# Nanobody mutations at the interface with a Frankiaceae antibiotic biosynthesis monooxygenase

Target, antibiotic biosynthesis monooxygenase from Frankiaceae: MVVVTRLRVPPGDAGTFRERAERALAVLAGERGYRWARLGRAVDDPELWMITSEWDGVGAWRRALSAFDVRMELTPLMAYAVDEPGAFEVLLAHDAAGGPARRGGSDLAADAATAAPGGGPSR

Starting nanobody: EVQLVESGGGVVQPGRSLRLSCAASGFTISSYSMHWVRQAPGKGLEWIGNIDTDGSTGYNPSLKSLVTISRDDSTNTLYLQMNSLRAEDTAIYYCARLDYERGTKFYWGKGTLVTVSS

Backbone model:
Amino acid sequence: MVVVTRLRVPPGDAGTFRERAERALAVLAGERGYRWARLGRAVDDPELWMITSEWDGVGAWRRALSAFDVRMELTPLMAYAVDEPGAFEVLLAHDAAGGPARRGGSDLAADAATAAPGGGPSR
Amino acid sequence: EVQLVESGGGVVQPGRSLRLSCAASGFTISSYSMHWVRQAPGKGLEWIGNIDTDGSTGYNPSLKSLVTISRDDSTNTLYLQMNSLRAEDTAIYYCARLDYERGTKFYWGKGTLVTVSS
Repeated sequence: MVVVTRLRVPPGDAGTFRERAERALAVLAGERGYRWARLGRAVDDPELWMITSEWDGVGAWRRALSAFDVRMELTPLMAYAVDEPGAFEVLLAHDAAGGPARRGGSDLAADAATAAPGGGPSR
Repeated sequence: EVQLVESGGGVVQPGRSLRLSCAASGFTISSYSMHWVRQAPGKGLEWIGNIDTDGSTGYNPSLKSLVTISRDDSTNTLYLQMNSLRAEDTAIYYCARLDYERGTKFYWGKGTLVTVSS
């Protein structure tokens, strides 16, 4: 699955936001089922940022969000998030490296019950 | 429509305790993970903690001994108990409904100001 979050960040906050976003991506990279992430900014709008990540499935993403370190680093960034859906199942993937196109089914229905949001944090 | 309204802020002396309230409308708070976040003057947001649908709580380790989160389902109200307040606890305190694990919108209250000064 792919998560896409667009964020509106005032220019005065950009430096601090970028540093926090880099820490958040590093923490996400330590979670099981992580594939990749990107931090970007709109080429024509310096206040519009994007964090996108890919996970083995919705279960992996939801488990990552229950991790204490992820909550600590990601939650402050989400104060800037645009009000829109951001979690997407991947139905087709193409790769520039010439790998075969991957066609996904609706795995969300099969895996959705295996993850619990917001389990208690570790002590 | 979803609304979150914090109250209970004000000026308090160091060492005192304070309880903040967050009145929720447009949804049932026991159906969501509810969070407290604060922002000190000139600083970024800091996550305080949460209460999950099953009533379990999680806290920022640096604040764990100082804060307690609870809710009253009959009044649809979230609480933050803060003890042994210090000047560094001066901040705007926000309650939030966070559902970012699905990539859907989360909701923020307007905040309530707590000033800790002697």

The site is largely helical. The target's Leu65, Phe68, Met72, Thr75, Pro76, Met78 and Ala79 offer a mostly nonpolar surface, accompanied by Arg62, Arg71 and an acidic loop containing Asp83 and Glu84. The starting binder meets it with framework residues, including Leu45, Trp47 and Trp108, with Asn50 in CDR2, and with Tyr100, Lys105 and Phe106 in CDR3.

All structures and outcomes here are computational predictions, and none comes from an assay. Numbering is sequential along each chain and follows no antibody scheme. Each round mutates the best binder so far, called the template, and is compared with it.

## Round 1: E101D, T104V

The CDR3 mutations E101D and T104V leave the score essentially unchanged and are not retained. In a shifted pose, Asp101 forms a salt bridge with target Arg62, which Glu101 only grazes. Val104 trades threonine's marginal contact with target Glu84 for packing against Trp61, Leu65, Leu74 and Met78. These chemically sensible contacts bring no net predicted benefit.

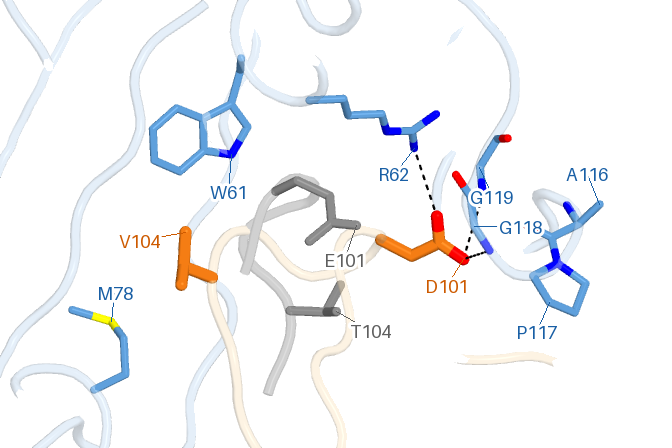
T104V and E101D near target Trp61, Arg62 and Met78, with old side chains gray, new ones orange and target residues blue. Only one of the repeated predictions is pictured each time, with dashes for its possible hydrogen bonds; the text counts only contacts that most of the models share.

## Round 2: N50E, G103T, T104P, K105N

The combination of N50E, G103T, T104P and K105N is superior by the score and becomes the template. Glu50 turns a hydrogen bond with target Arg71 into a salt bridge, and Thr103 rests against target Pro85. Pro104 and Asn105 only brush target Asp83, so the Lys105 salt bridge disappears. The pose moves, bringing binder His35, Leu45 and Trp47 against target Thr75, Tyr80 and Pro76, respectively. No single mutation can be credited.

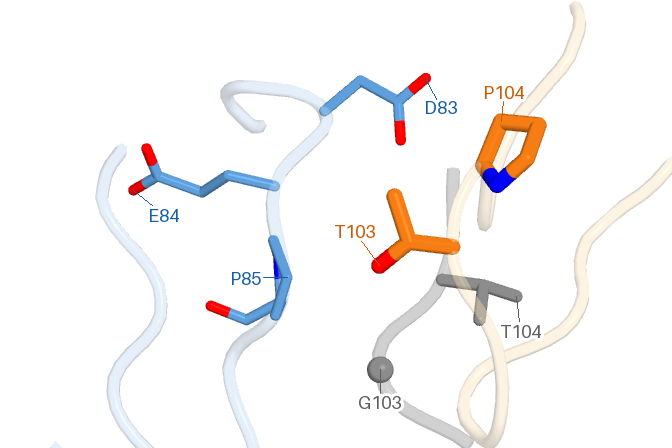
T104P and G103T beside target Asp83, Glu84 and Pro85.

## Round 3: T103G, N105K

Restoring two starting residues through T103G and N105K gives a design inferior by the score. Lys105 regains its salt bridge with target Asp83, while Gly103 loses the Pro85 contact and the pose shifts. Glycine may loosen CDR3, or lysine may fit poorly despite its complementary charge.

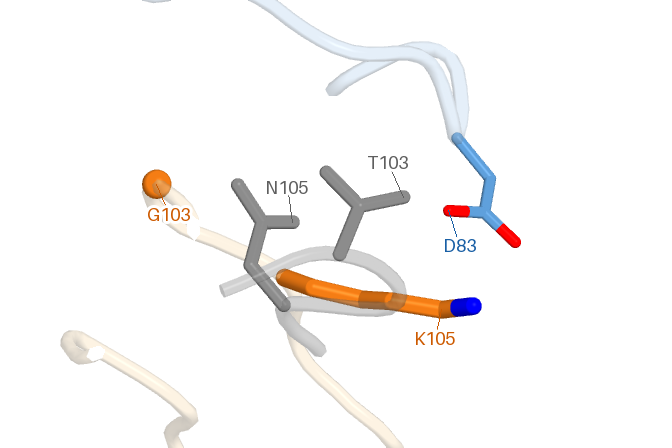
T103G and N105K with target Asp83.

## Round 4: H35R

By the score, H35R in CDR1 is inferior to the template. Histidine lies against target Thr75, whereas arginine hydrogen-bonds to the Leu65 backbone and presses against Arg71. The binder moves, and its Asp52 loses a salt bridge with that arginine. Repulsion between the neighboring positive charges is a plausible cause.

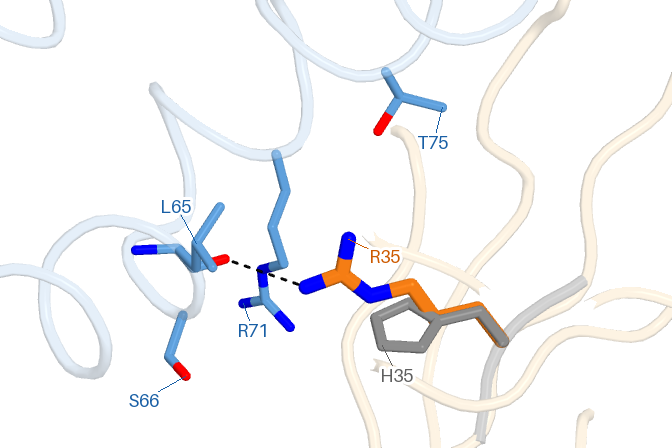
H35R among target Leu65, Ser66, Arg71 and Thr75.

## Round 5: E50N, Y100K, E101D, P104N

Together, E50N, Y100K, E101D and P104N score about level with the template, which stays. Asn50 replaces the salt bridge to target Arg71 with a hydrogen bond. Lys100 bonds to target Ser66 in place of tyrosine's packing on Leu65, Asp101 pairs with target Arg62, and position 104 remains peripheral. Gains and losses may cancel in the altered pose.

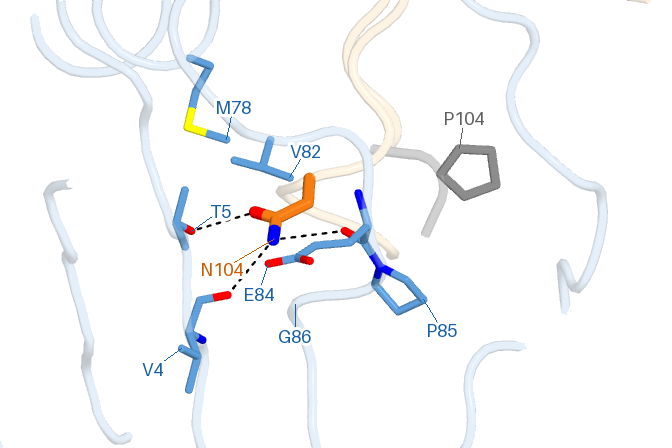
P104N near target Met78, Glu84, Pro85 and Gly86.

## Round 6: E101W, F106L

With E101W and F106L, the design is inferior by the score. The template's Glu101 and Phe106 lightly touch target Arg62 and Met78, respectively. The variant cannot be placed reliably, so contacts cannot show whether the bulky tryptophan or the smaller leucine is responsible.

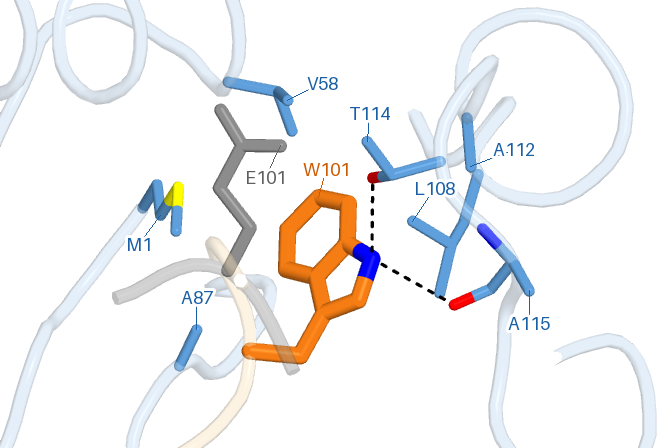
E101W with target Val58, Ala87 and Thr114.

## Round 7: D99L, F106M

The pair D99L and F106M is inferior by the score. In the template, Asp99 skims target Pro117 and Phe106 skims Met78. Removing a charge and an aromatic ring from CDR3 leaves the pose uncertain, and those faint contacts do not explain why.

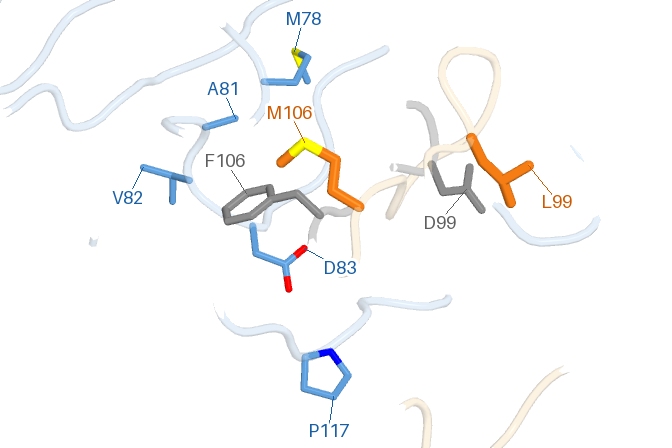
F106M and D99L with target Met78, Asp83 and Pro117.

## Round 8: E101G

On its own, E101G is inferior by the score. Glu101 hardly reaches target Arg62, yet the glycine variant has no dependable pose. Since aspartate is tolerated in rounds 1 and 5, an acidic side chain near this arginine may help, or glycine may make the loop too flexible.

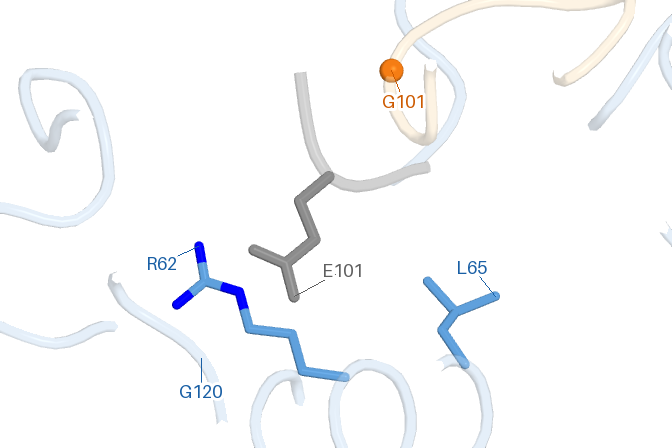
E101G laid onto the template's pose, near target Arg62 and Leu65.

## Round 9: P104T, N105A

P104T with N105A makes no appreciable difference to the score, and the template stands. Both original residues sit at the edge of target Asp83. Thr104 adds a hydrogen bond to the target's Glu84 backbone, while Ala105 makes no lasting contact. Binder Thr103 moves from target Pro85 to Trp61, suggesting that its Pro85 contact is replaceable.

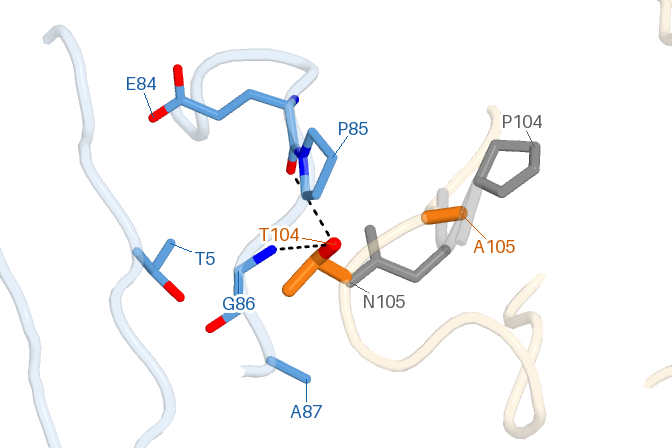
P104T and N105A beside target Glu84, Pro85, Gly86 and Ala87.

## Round 10: S33D, D99S, E101D, T103S

The variant carrying S33D, D99S, E101D and T103S is far inferior by the score. In the template, Ser33 of CDR1 hydrogen-bonds to target Arg71, Thr103 meets target Pro85, and positions 99 and 101 make little contact. Aspartate might be expected to suit Arg71, but no trustworthy pose emerges and the cause remains unresolved.

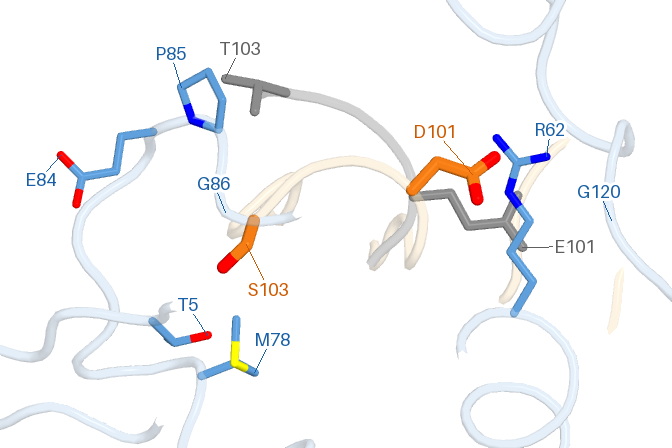
T103S and E101D laid onto the template's pose, near target Arg62, Glu84 and Pro85.

## Round 11: E50N, Y59V

In CDR2, E50N and Y59V yield a design far superior by the score, and both are carried forward. Asn50 gives up the salt bridge and now scarcely meets target Arg71. Val59, like tyrosine, only grazes target Phe68. Elsewhere, binder Trp47, Pro61 and Tyr100 gain packing against target Arg71, Phe68 and Arg62, respectively, while binder His35 and Thr103 lose contacts. Any benefit appears to be indirect.

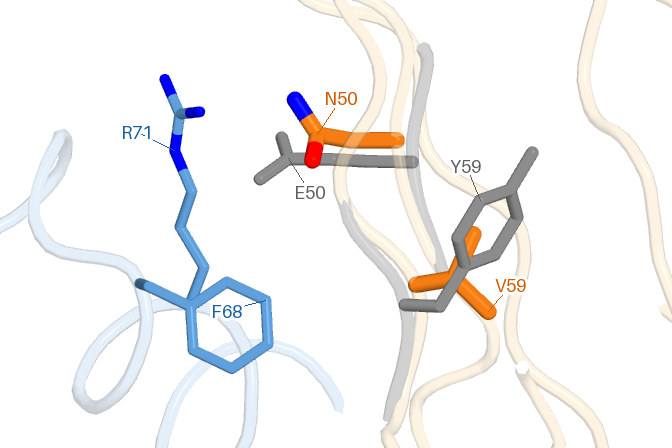
E50N and Y59V with target Phe68 and Arg71.

## Round 12: V59Y

The reversion V59Y is far inferior by the score. Contact with target Phe68 stays marginal, but binder Tyr100 loses its hydrogen bond to target Arg71, and Thr103 releases target Gly86. This isolates Val59 as important when Asn50 is present. Its small, branched side chain may influence how the binding loops sit, although its own contacts do not account for the effect.

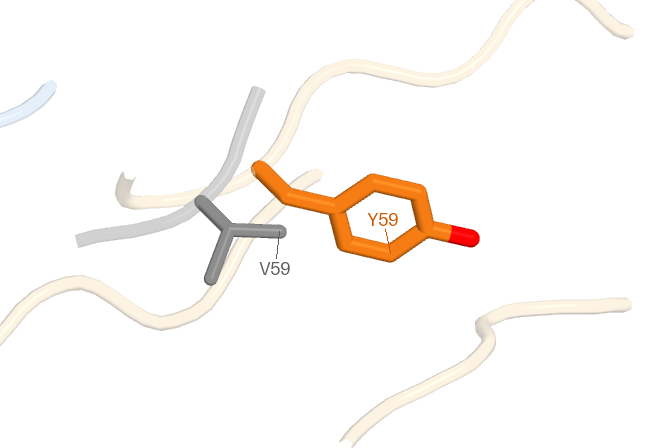
V59Y, with no target residue near enough to be drawn.

## Round 13: G58A, F106L

G58A combined with F106L proves far inferior by the score. The new methyl group in CDR2 reaches target Phe68, but Leu106 keeps only Met78 of the two target residues that phenylalanine covers, losing Thr75. As the pose shifts, framework Val37 and Leu45 part from target Pro76 and Tyr80. Poorer coverage of the nonpolar surface is a likely cost, though either mutation could cause it.

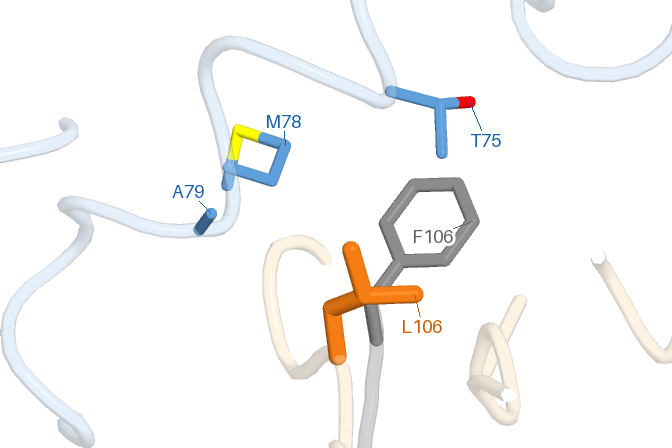
F106L beside target Thr75, Met78 and Ala79.

## Round 14: D52L, V59I, L98D, R102G

Introducing D52L, V59I, L98D and R102G makes the design far inferior by the score. The mutations remove two salt bridges, from Asp52 to target Arg71 and from Arg102 to target Asp83. They also enlarge Val59 and put a charge where Leu98 borders the target's nonpolar Leu65. Without a reliable pose or single mutants, these possible costs cannot be separated.

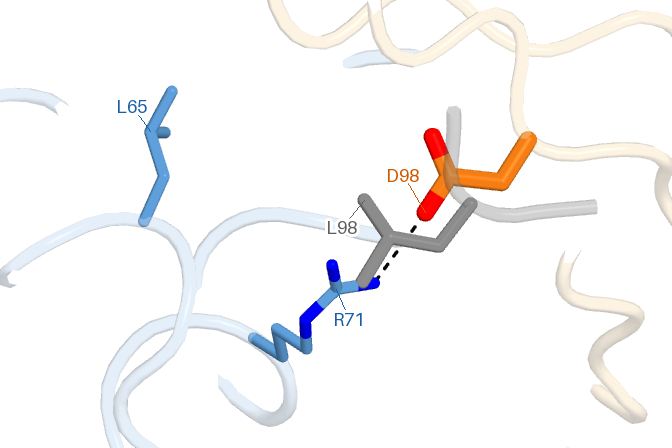
L98D with target Leu65 and Arg71.

## Round 15: N50P

By the score, N50P is far inferior to the template. Proline packs against target Arg71 more than asparagine does, but binder Val37, Tyr100 and Asn105 lose interactions with target Pro76, Arg71 and Trp61, respectively. Proline restricts the backbone and cannot donate a hydrogen bond, so it may distort the start of CDR2.

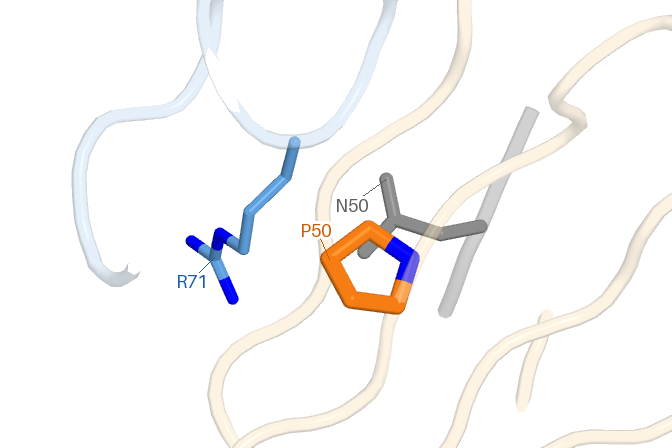
N50P next to target Arg71.

## Round 16: Y100K

The CDR3 mutation Y100K is superior by the score and enters the template. Lysine preserves tyrosine's backbone hydrogen bond and packing with target Arg62, along with the bond to Ser66, but gives up Leu65 and Arg71. Binder Leu98 now covers Leu65 and Asn50 bonds to Arg71, although Asp52 loses its salt bridge. The slimmer side chain may let these neighbors settle. The same mutation is part of the neutral set in round 5, so its benefit may depend on context.

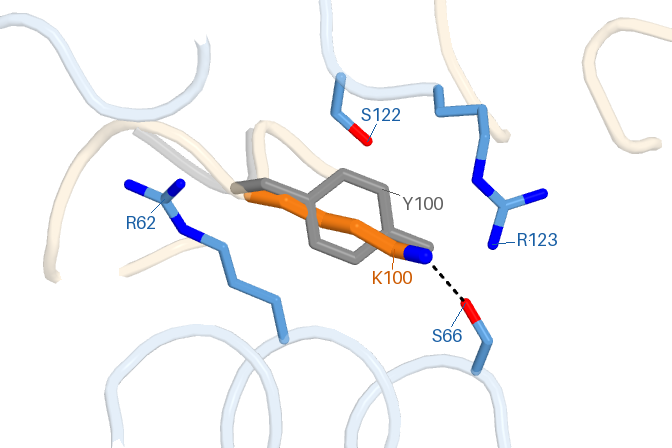
Y100K near target Arg62 and Ser66.

## Round 17: F106N

F106N leaves the design far inferior by the score and is discarded. Asparagine hydrogen-bonds to target Asp83 but abandons the packing on Thr75 and Met78. The pose shifts, and binder Val37, Pro61 and Leu98 lose target Pro76, Met72 and Leu65, respectively. A polar bond apparently cannot replace a large hydrophobic ring here.

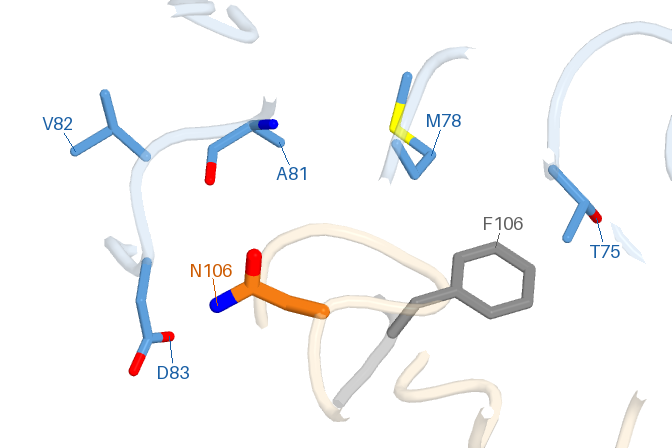
F106N among target Thr75, Met78 and Asp83.

## The design carrying Y59V, Y100K, G103T, T104P and K105N

The round 16 design is the best overall, far superior to the start by the score, and its interface is predicted with confidence.

Final sequence: EVQLVESGGGVVQPGRSLRLSCAASGFTISSYSMHWVRQAPGKGLEWIGNIDTDGSTGVNPSLKSLVTISRDDSTNTLYLQMNSLRAEDTAIYYCARLDKERTPNFYWGKGTLVTVSS

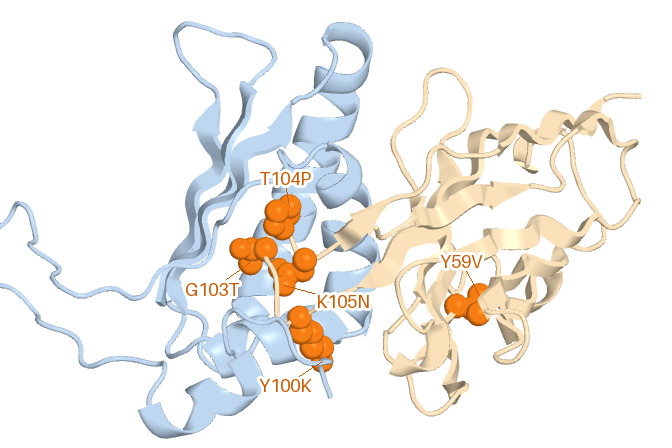
The final complex, with the target pale blue, the binder pale orange and side chains that differ from the start as orange spheres.

## What the predictions favor against this target

The predictions favor broad hydrophobic coverage of the target from Phe68 to Tyr80. Binder Val37, Leu45, Trp47, Pro61, Phe106 and Trp108 supply it. Of these, only Phe106 is mutated, and every variant lacking it is inferior.

Around this core, the favored binder has Asn50 hydrogen-bonding to target Arg71, Leu98 against Leu65, Lys100 at Arg62 and Ser66, and Arg102 paired with Asp83. Binder Thr103 and Pro104 follow the target loop from Ala81 to Ala87, and Asn105 bonds to target Trp61, though positions 104 and 105 tolerate some change. Valine is strongly preferred over tyrosine at binder position 59, and glutamate is preferred over glycine at 101, despite little direct contact.

The predictions disfavor arginine at binder position 35 beside target Arg71, proline at 50, and a small polar residue at 106. They also caution against adding a salt bridge or hydrogen bond at the expense of the nonpolar packing.